# Design review: a minibinder for a C_GCAxxG_C_C family protein

The target was a C_GCAxxG_C_C family protein from Desulfovibrionaceae.

Target sequence: MSCAQALATTYADLVGLREEQAKALASGFGLGMGRKQTCGALTVALMLSGLAGKGDACASLMDAFEKEMGSTQCAFFVDQFGYSRCRDLLRFVSRQLNERAFG

Starting binder sequence: SPEKRAILDRQRYLLDYFNFTLLLELERNKELSPKEKKEIEEEFDVLIAQAKKAIDRGDVEKTKEIAKVMREKIKKQPKLSNFLIDIPEEIINA

Predicted complex (target, then binder):
Amino acid sequence: MSCAQALATTYADLVGLREEQAKALASGFGLGMGRKQTCGALTVALMLSGLAGKGDACASLMDAFEKEMGSTQCAFFVDQFGYSRCRDLLRFVSRQLNERAFG
Amino acid sequence: SPEKRAILDRQRYLLDYFNFTLLLELERNKELSPKEKKEIEEEFDVLIAQAKKAIDRGDVEKTKEIAKVMREKIKKQPKLSNFLIDIPEEIINA
């Protein structure tokens, strides 16, 4: 839940967002947009990629996330593991962002 | 009481936010060696676990005490971003 906000605020300076803007933008994507849909950390990673000028690679990031983590959907993780996978998901998207855009 | 519950809820949110923010700062950090990053993660994992237990039992003051330790440890690590200090400070002032 707070993982999407932490991701957004950590990268805010690199994409020209104020901390409060980044936090506010990310707040709508917790718990898969409140419906256990697309993982909020992944959604924020896509937004950050777009701000960095790499938005046209979104399918590649979605594919990599699905391949490595098993699903793009919050329900897959929460229903099986609760919140224990949140750090793994966050570490993965952070590494993808660093490799793809902020390196 | 409702007031105490509100403080504990805020402390829990801030603790989780700190946990994730520290992880991300270490992932981005180019000044710390992999060994140093692992040592920092292990050290803060202990403090975070202790704070979580304190929050679970309703111990607002113990949580603040642990956050003060976190703040001091961040201050003593010049290779970490100073911005990290703000989160333990918010826990202390919750």

All structures and effects on binding described here are computed estimates, and none has been tested by experiment.

Variant 1. The complex with the binder bearing F20K, K30E and D45P was likely far looser than with the starting design, the incumbent. Binder F20, on helix 1, had rested against target S2, C3, C86, R87 and L90. Binder K30, in a loop, had hydrogen-bonded to the backbone of target G103, and D45, on helix 2, had paired with target R87. The variant could not be placed reliably on the target. Lysine in a largely nonpolar site, a reversed charge near the target's C-terminus and proline in a helix were all plausible causes.

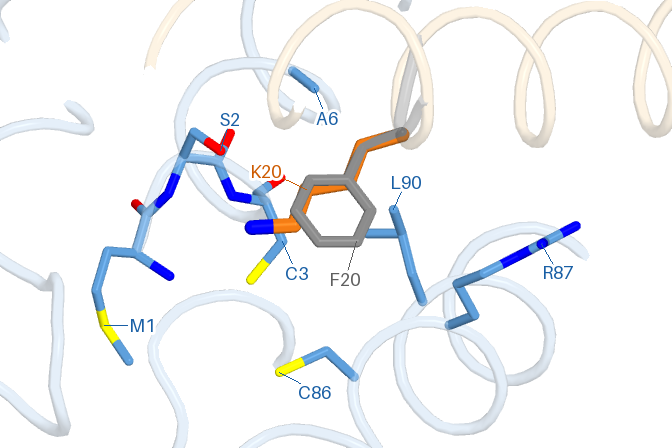
F20K, with the variant laid onto the earlier design's pose near target C3, C86, R87 and L90, showing the old side chain in gray, the new one in orange and target residues in blue. In every panel, a dashed line is a polar contact in that particular model; some don't hold up in repeat predictions, and the text doesn't count them.

Variant 2. With E27I and F83L, predicted binding came out about equal to the incumbent's. Binder E27, on helix 1, had formed salt bridges with target R91 and R95, whereas isoleucine lay against R91 and S94. On binder helix 4, L83 reached target E19, where phenylalanine had made no consistent contact. Binder E41 and D45 also lost their salt bridges to target R91 and R87, while binder N19 gained a hydrogen bond to R87. The new contacts may have offset the losses, or these ion pairs may have contributed less than they appeared to.

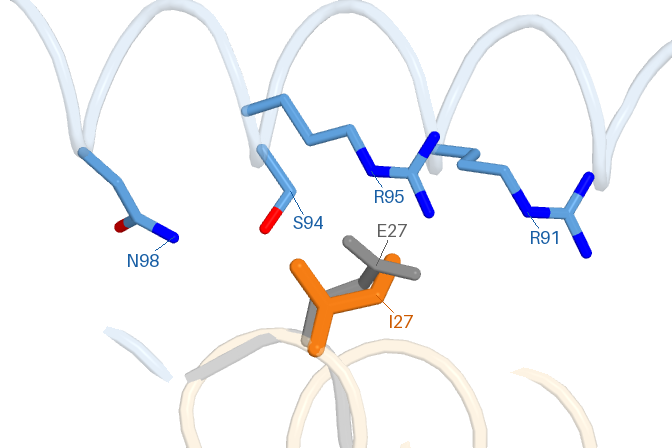
E27I beside target R91, S94, R95 and N98.

Variant 3. The T21S variant's affinity probably stayed level with the incumbent's. On binder helix 1, threonine and serine alike only grazed target A6 and T10, suggesting that the extra methyl group did little. A hydrogen bond from binder N19 to target R87 appeared again, without evident benefit.

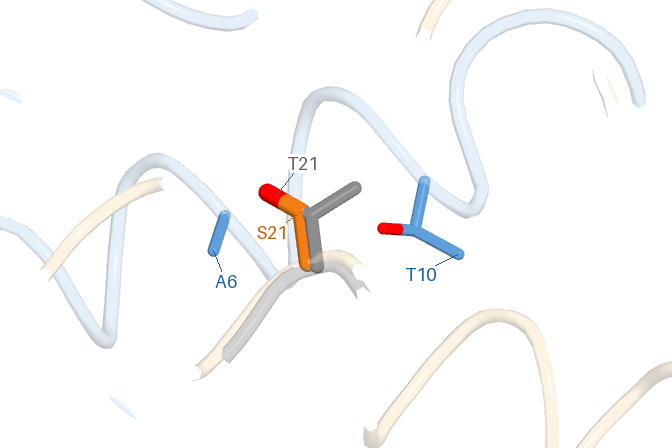
T21S beside target A6 and T10.

Variant 4. Here D16E, E27K and E41D lowered predicted binding sharply. Binder D16 had only brushed target S2, but E27 had paired with target R91 and R95, and E41, on helix 2, with R91. No reliable bound arrangement emerged. Lysine at position 27 would face two arginines, and the shorter acid at 41 might fall short of its partner. Charge repulsion was a reasonable explanation, though no single mutation could be blamed.

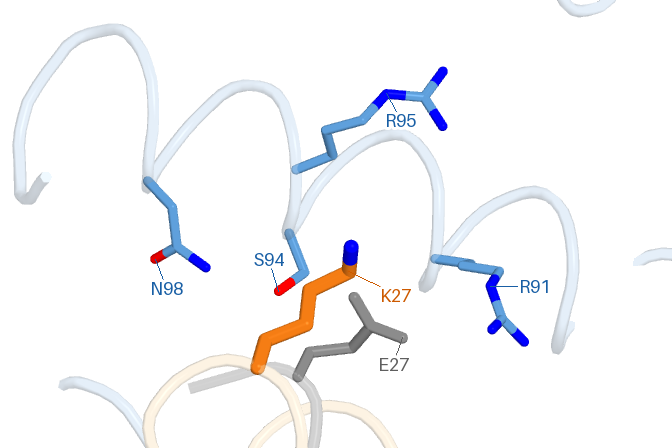
E27K with target R91, S94, R95 and N98.

Variant 5. As a result of D16H, E27D and A94V, much of the predicted affinity was lost. The model again gave no dependable complex. Binder A94, in a loop, had made no lasting target contact, and D16 very little. Aspartate at 27 preserved the charge facing target R91 and R95, but has less reach than glutamate and suits a helix less well. Since isoleucine had been tolerated there, lost salt bridges alone seemed insufficient to explain the drop, and the other mutations may have contributed.

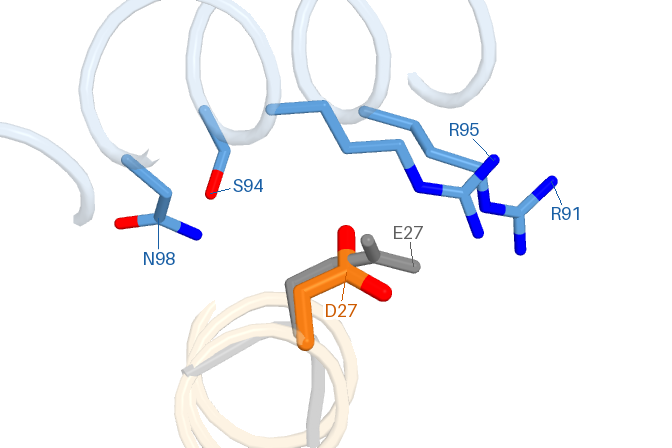
E27D with target R91, S94, R95 and N98.

Variant 6. The complex bearing F20Y and R28H was likely no different in strength from the incumbent's. Binder Y20 kept the contacts of phenylalanine with target S2, C3, C86, R87 and L90, so the site apparently had room for a hydroxyl. At the end of helix 1, binder R28 had hydrogen-bonded to the backbone of target T10, lain against Y11 and L14, and paired with D13. Histidine traded these for packing and a hydrogen bond with Y11 alone, with no clear net cost to the variant.

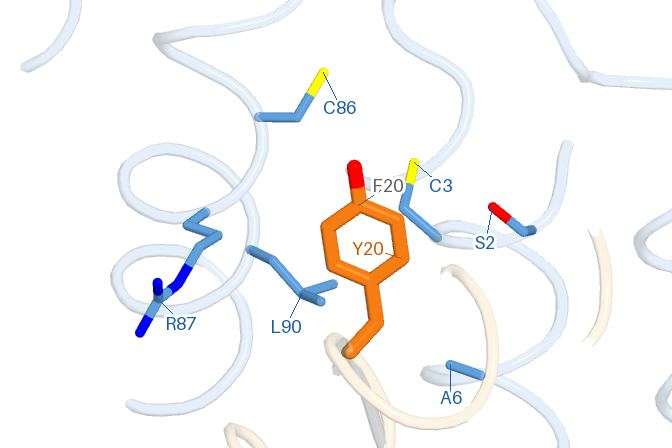
F20Y among target S2, C3, A6, C86, R87 and L90.

Variant 7. With Y13W, modeled binding came out about the same as the incumbent's. Binder Y13, on helix 1, had touched target S2 and hydrogen-bonded to Q5. Tryptophan rested on both but gave up the hydrogen bond. Nearby, the backbone of binder Y17 bonded to target S2, and binder F20 reached M1. Either aromatic ring seemed able to cover this edge of the site.

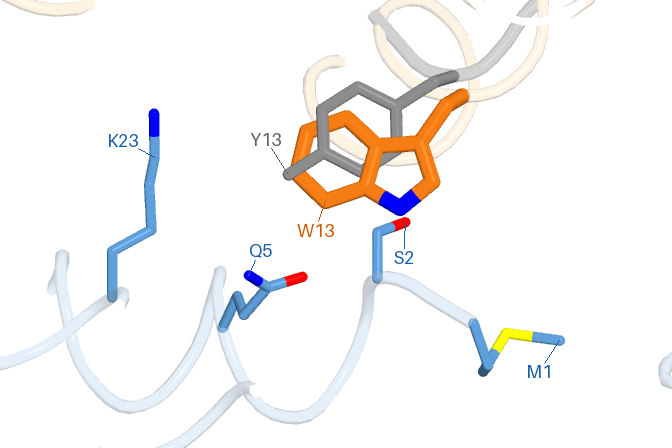
Y13W near target M1, S2, Q5 and K23.

Variant 8. The affinity of the D16Q, F20M variant probably sank below the incumbent's. Binder Q16 lost the faint contact with target S2, and M20 retained only C3 and L90 from the broad patch under phenylalanine. Binder Y13 and Y17 shifted from target Q5 toward M1, and binder R28 gained packing against T10. A flexible methionine plausibly filled the site less well than a flat ring, although its effect was not separated from that of D16Q.

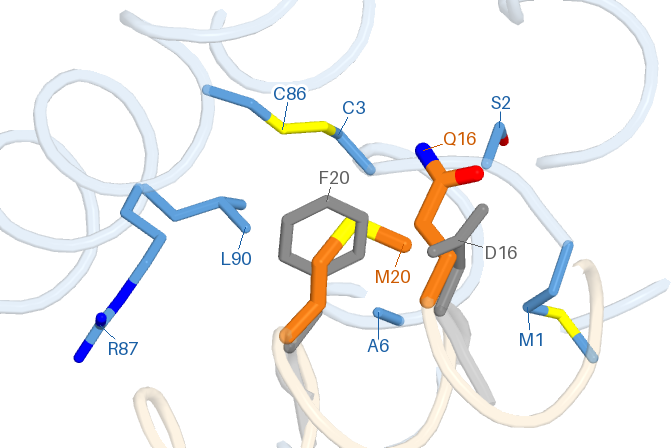
F20M and D16Q with target M1, S2, C3, C86, R87 and L90.

Variant 9. Here Y17N and D45P lowered predicted binding. Binder Y17, on helix 1, had spread across target S2, Q5, A6 and K23 and hydrogen-bonded to T9, whereas the small asparagine only skimmed S2 and A6. Proline removed the salt bridge from binder position 45 to target R87, and binder E41 lost its bridge to R91, while binder N19 bonded to R87. Variant 2 had tolerated the loss of those same bridges, which pointed toward the missing ring or a proline-distorted helix 2.

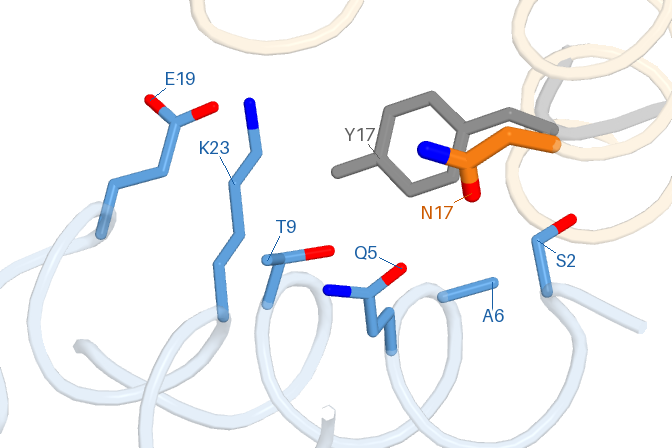
Y17N near target S2, Q5, A6, T9 and K23.

Variant 10. As a result of E25P, predicted affinity was neither gained nor lost. Both side chains at this position on binder helix 1 made only glancing contact with target T10. Binder Y13 let go of target S2 and Q5, and Y17 moved off Q5 to hydrogen-bond with the backbone of M1 and S2. Proline usually strains a helix, and the contacts did not show why it was tolerated here.

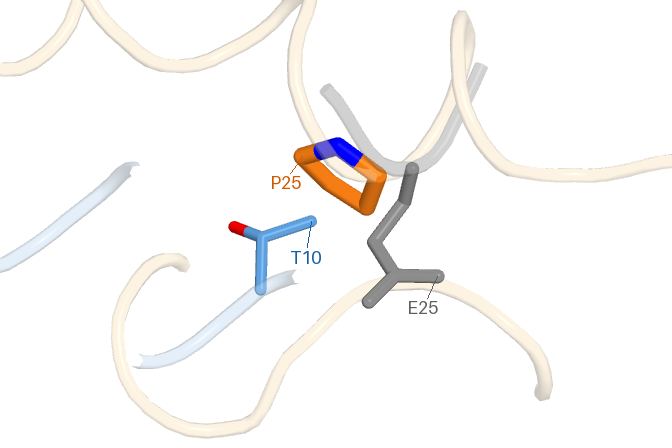
E25P beside target T10.

Variant 11. The complex bearing N19D and R28K was likely tighter than the incumbent's. On binder helix 1, N19 had hardly reached target R87 in the incumbent, but aspartate formed a salt bridge with it. Binder K28 kept the hydrogen bond to the backbone of target T10, the salt bridge with D13 and the packing on L14, while losing Y11. Binder E25 settled against T10, and F20 slipped off R87. An added acid facing the target's arginines was an attractive explanation, but neither mutation was tried alone. Both were carried into the new incumbent.

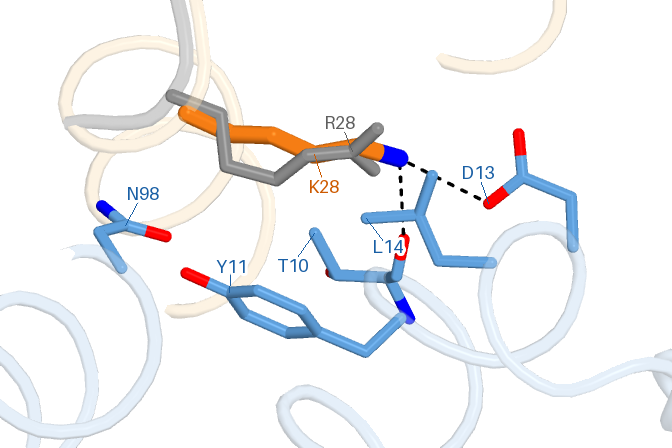
R28K among target T10, Y11, D13 and L14.

Variant 12. With D16N, predicted binding came out about equal to the new incumbent's. Aspartate and asparagine at this binder position both made only marginal contact with target S2, so the charge seemed dispensable. This hinted that the accompanying mutations mattered more in variants 4, 5 and 8, although those had placed larger residues at 16.

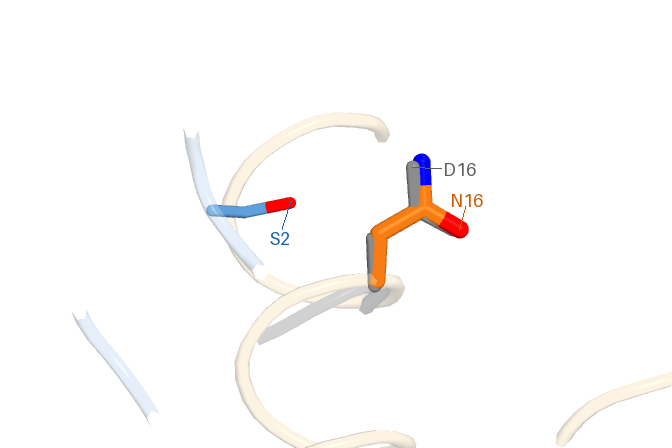
D16N beside target S2.

Variant 13. The affinity of the Y17F, E41M variant probably stayed level with the incumbent's. Binder F17 lost the hydrogen bond to target T9 but lay against T9, Q5, A6 and K23. Binder M41 gave up the salt bridge with target R91 and only brushed R87. Read with variant 9, this suggested that the ring at 17 mattered more than its hydroxyl, and that the acid at 41 was optional.

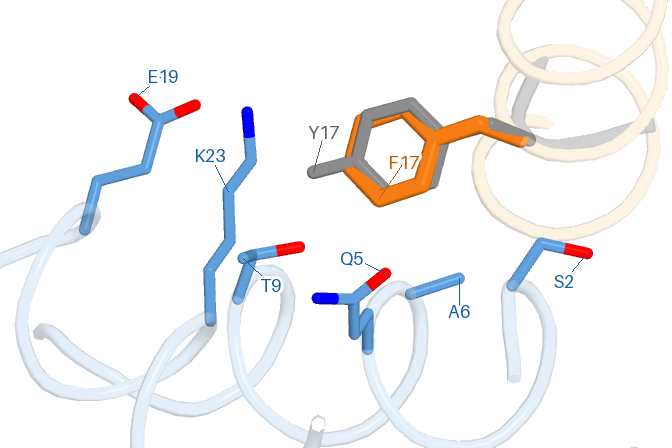
Y17F near target Q5, A6, T9 and K23.

Variant 14. Here Y13N, E27Q and K30Y lowered predicted binding. Binder N13 no longer reached target S2 or Q5. In the incumbent, binder E27 had paired with target R91 and R95, touched S94 and bonded through its backbone to N98, whereas glutamine kept only packing against R91. Binder Y30 lost the light contact of lysine with target F102 and G103. Binder Y17 and L23 also came away from target K23 and L90, respectively. Loosening at both ends of helix 1 may have added up, but the individual shares were unknown.

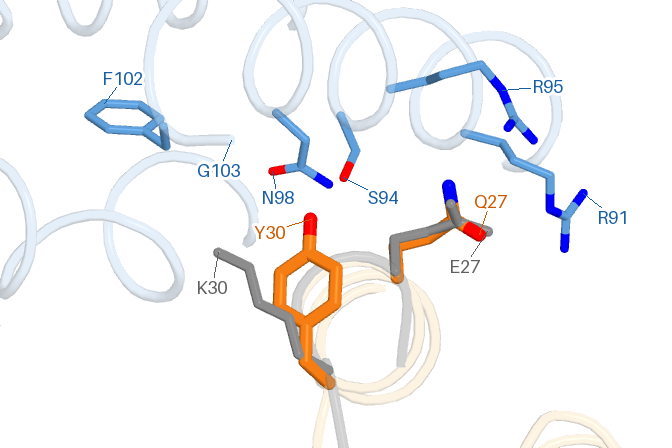
E27Q and K30Y with target R91, S94, R95, N98, F102 and G103.

Variant 15. As a result of E25S, predicted affinity was gained, and the variant became the incumbent. Binder S25 made less contact with target T10 than glutamate had. However, binder K28 now lay against T10, and F83, on helix 4, against T9 and T10. The smaller side chain may have made room for its neighbors, or removed a negative charge near target D13. Neither idea was certain, since proline, also compact and uncharged, had brought no gain in an earlier background.

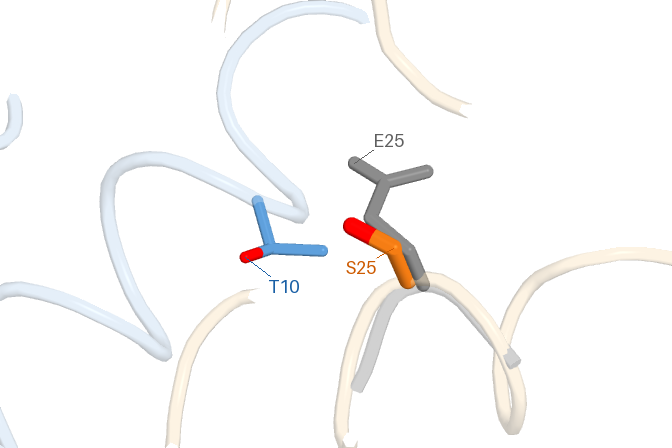
E25S beside target T10.

Variant 16. The complex bearing L14N, T21S and E43K was likely tighter than the incumbent's, and all three mutations were kept. Binder positions 14, on helix 1, and 43, on helix 2, made no persistent target contact before or after. Binder S21 skimmed target A6 and T10 as threonine had, and T21S alone had made no difference in variant 3. The contacts did not explain the gain.

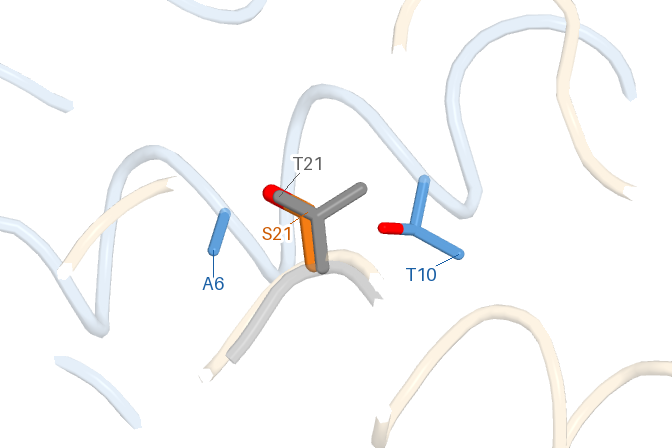
T21S with target A6 and T10.

Variant 16 was the best design overall, carrying L14N, N19D, T21S, E25S, R28K and E43K. It was predicted to bind far more strongly than the starting design, with a confidently modeled interface.

Final binder sequence: SPEKRAILDRQRYNLDYFDFSLLLSLEKNKELSPKEKKEIEEKFDVLIAQAKKAIDRGDVEKTKEIAKVMREKIKKQPKLSNFLIDIPEEIINA

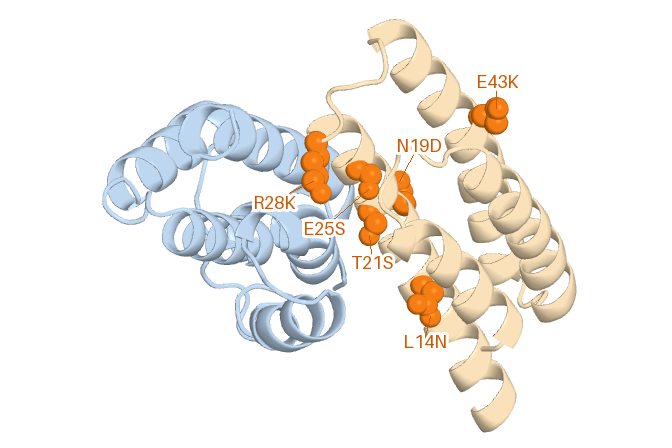
The whole final complex, with the target in pale blue, the binder in pale orange and side chains that differ from the start as orange spheres.

The predictions favored a binder whose helix 1 presented an aromatic and hydrophobic face to the target. Phenylalanine or tyrosine suited binder position 20, over target C3, C86, R87 and L90, and position 17, over Q5, A6, T9 and K23. Tyrosine or tryptophan suited position 13, by target S2 and Q5. Binder L23 lay against target R87, L90 and R91, and L24 against A6, L7, T10 and L90, though neither leucine was varied. Binder F83 added cover over target T9, T10 and E19.

Around that core, the predictions favored complementary charges: binder D19 toward target R87, E27 toward R91 and R95, and K28 toward D13, with K30 bonding to the backbone of F102 and G103. Binder E41 and D45 also paired with the arginines, but individual salt bridges often proved expendable in the models. Serine at binder position 25 was the only mutation predicted to help on its own.

The predictions argued against nonaromatic residues at binder positions 13, 17 and 20, against lysine, aspartate or glutamine at 27, and against proline at 45. Each of these appeared only alongside other mutations, so they stood as cautions rather than isolated effects.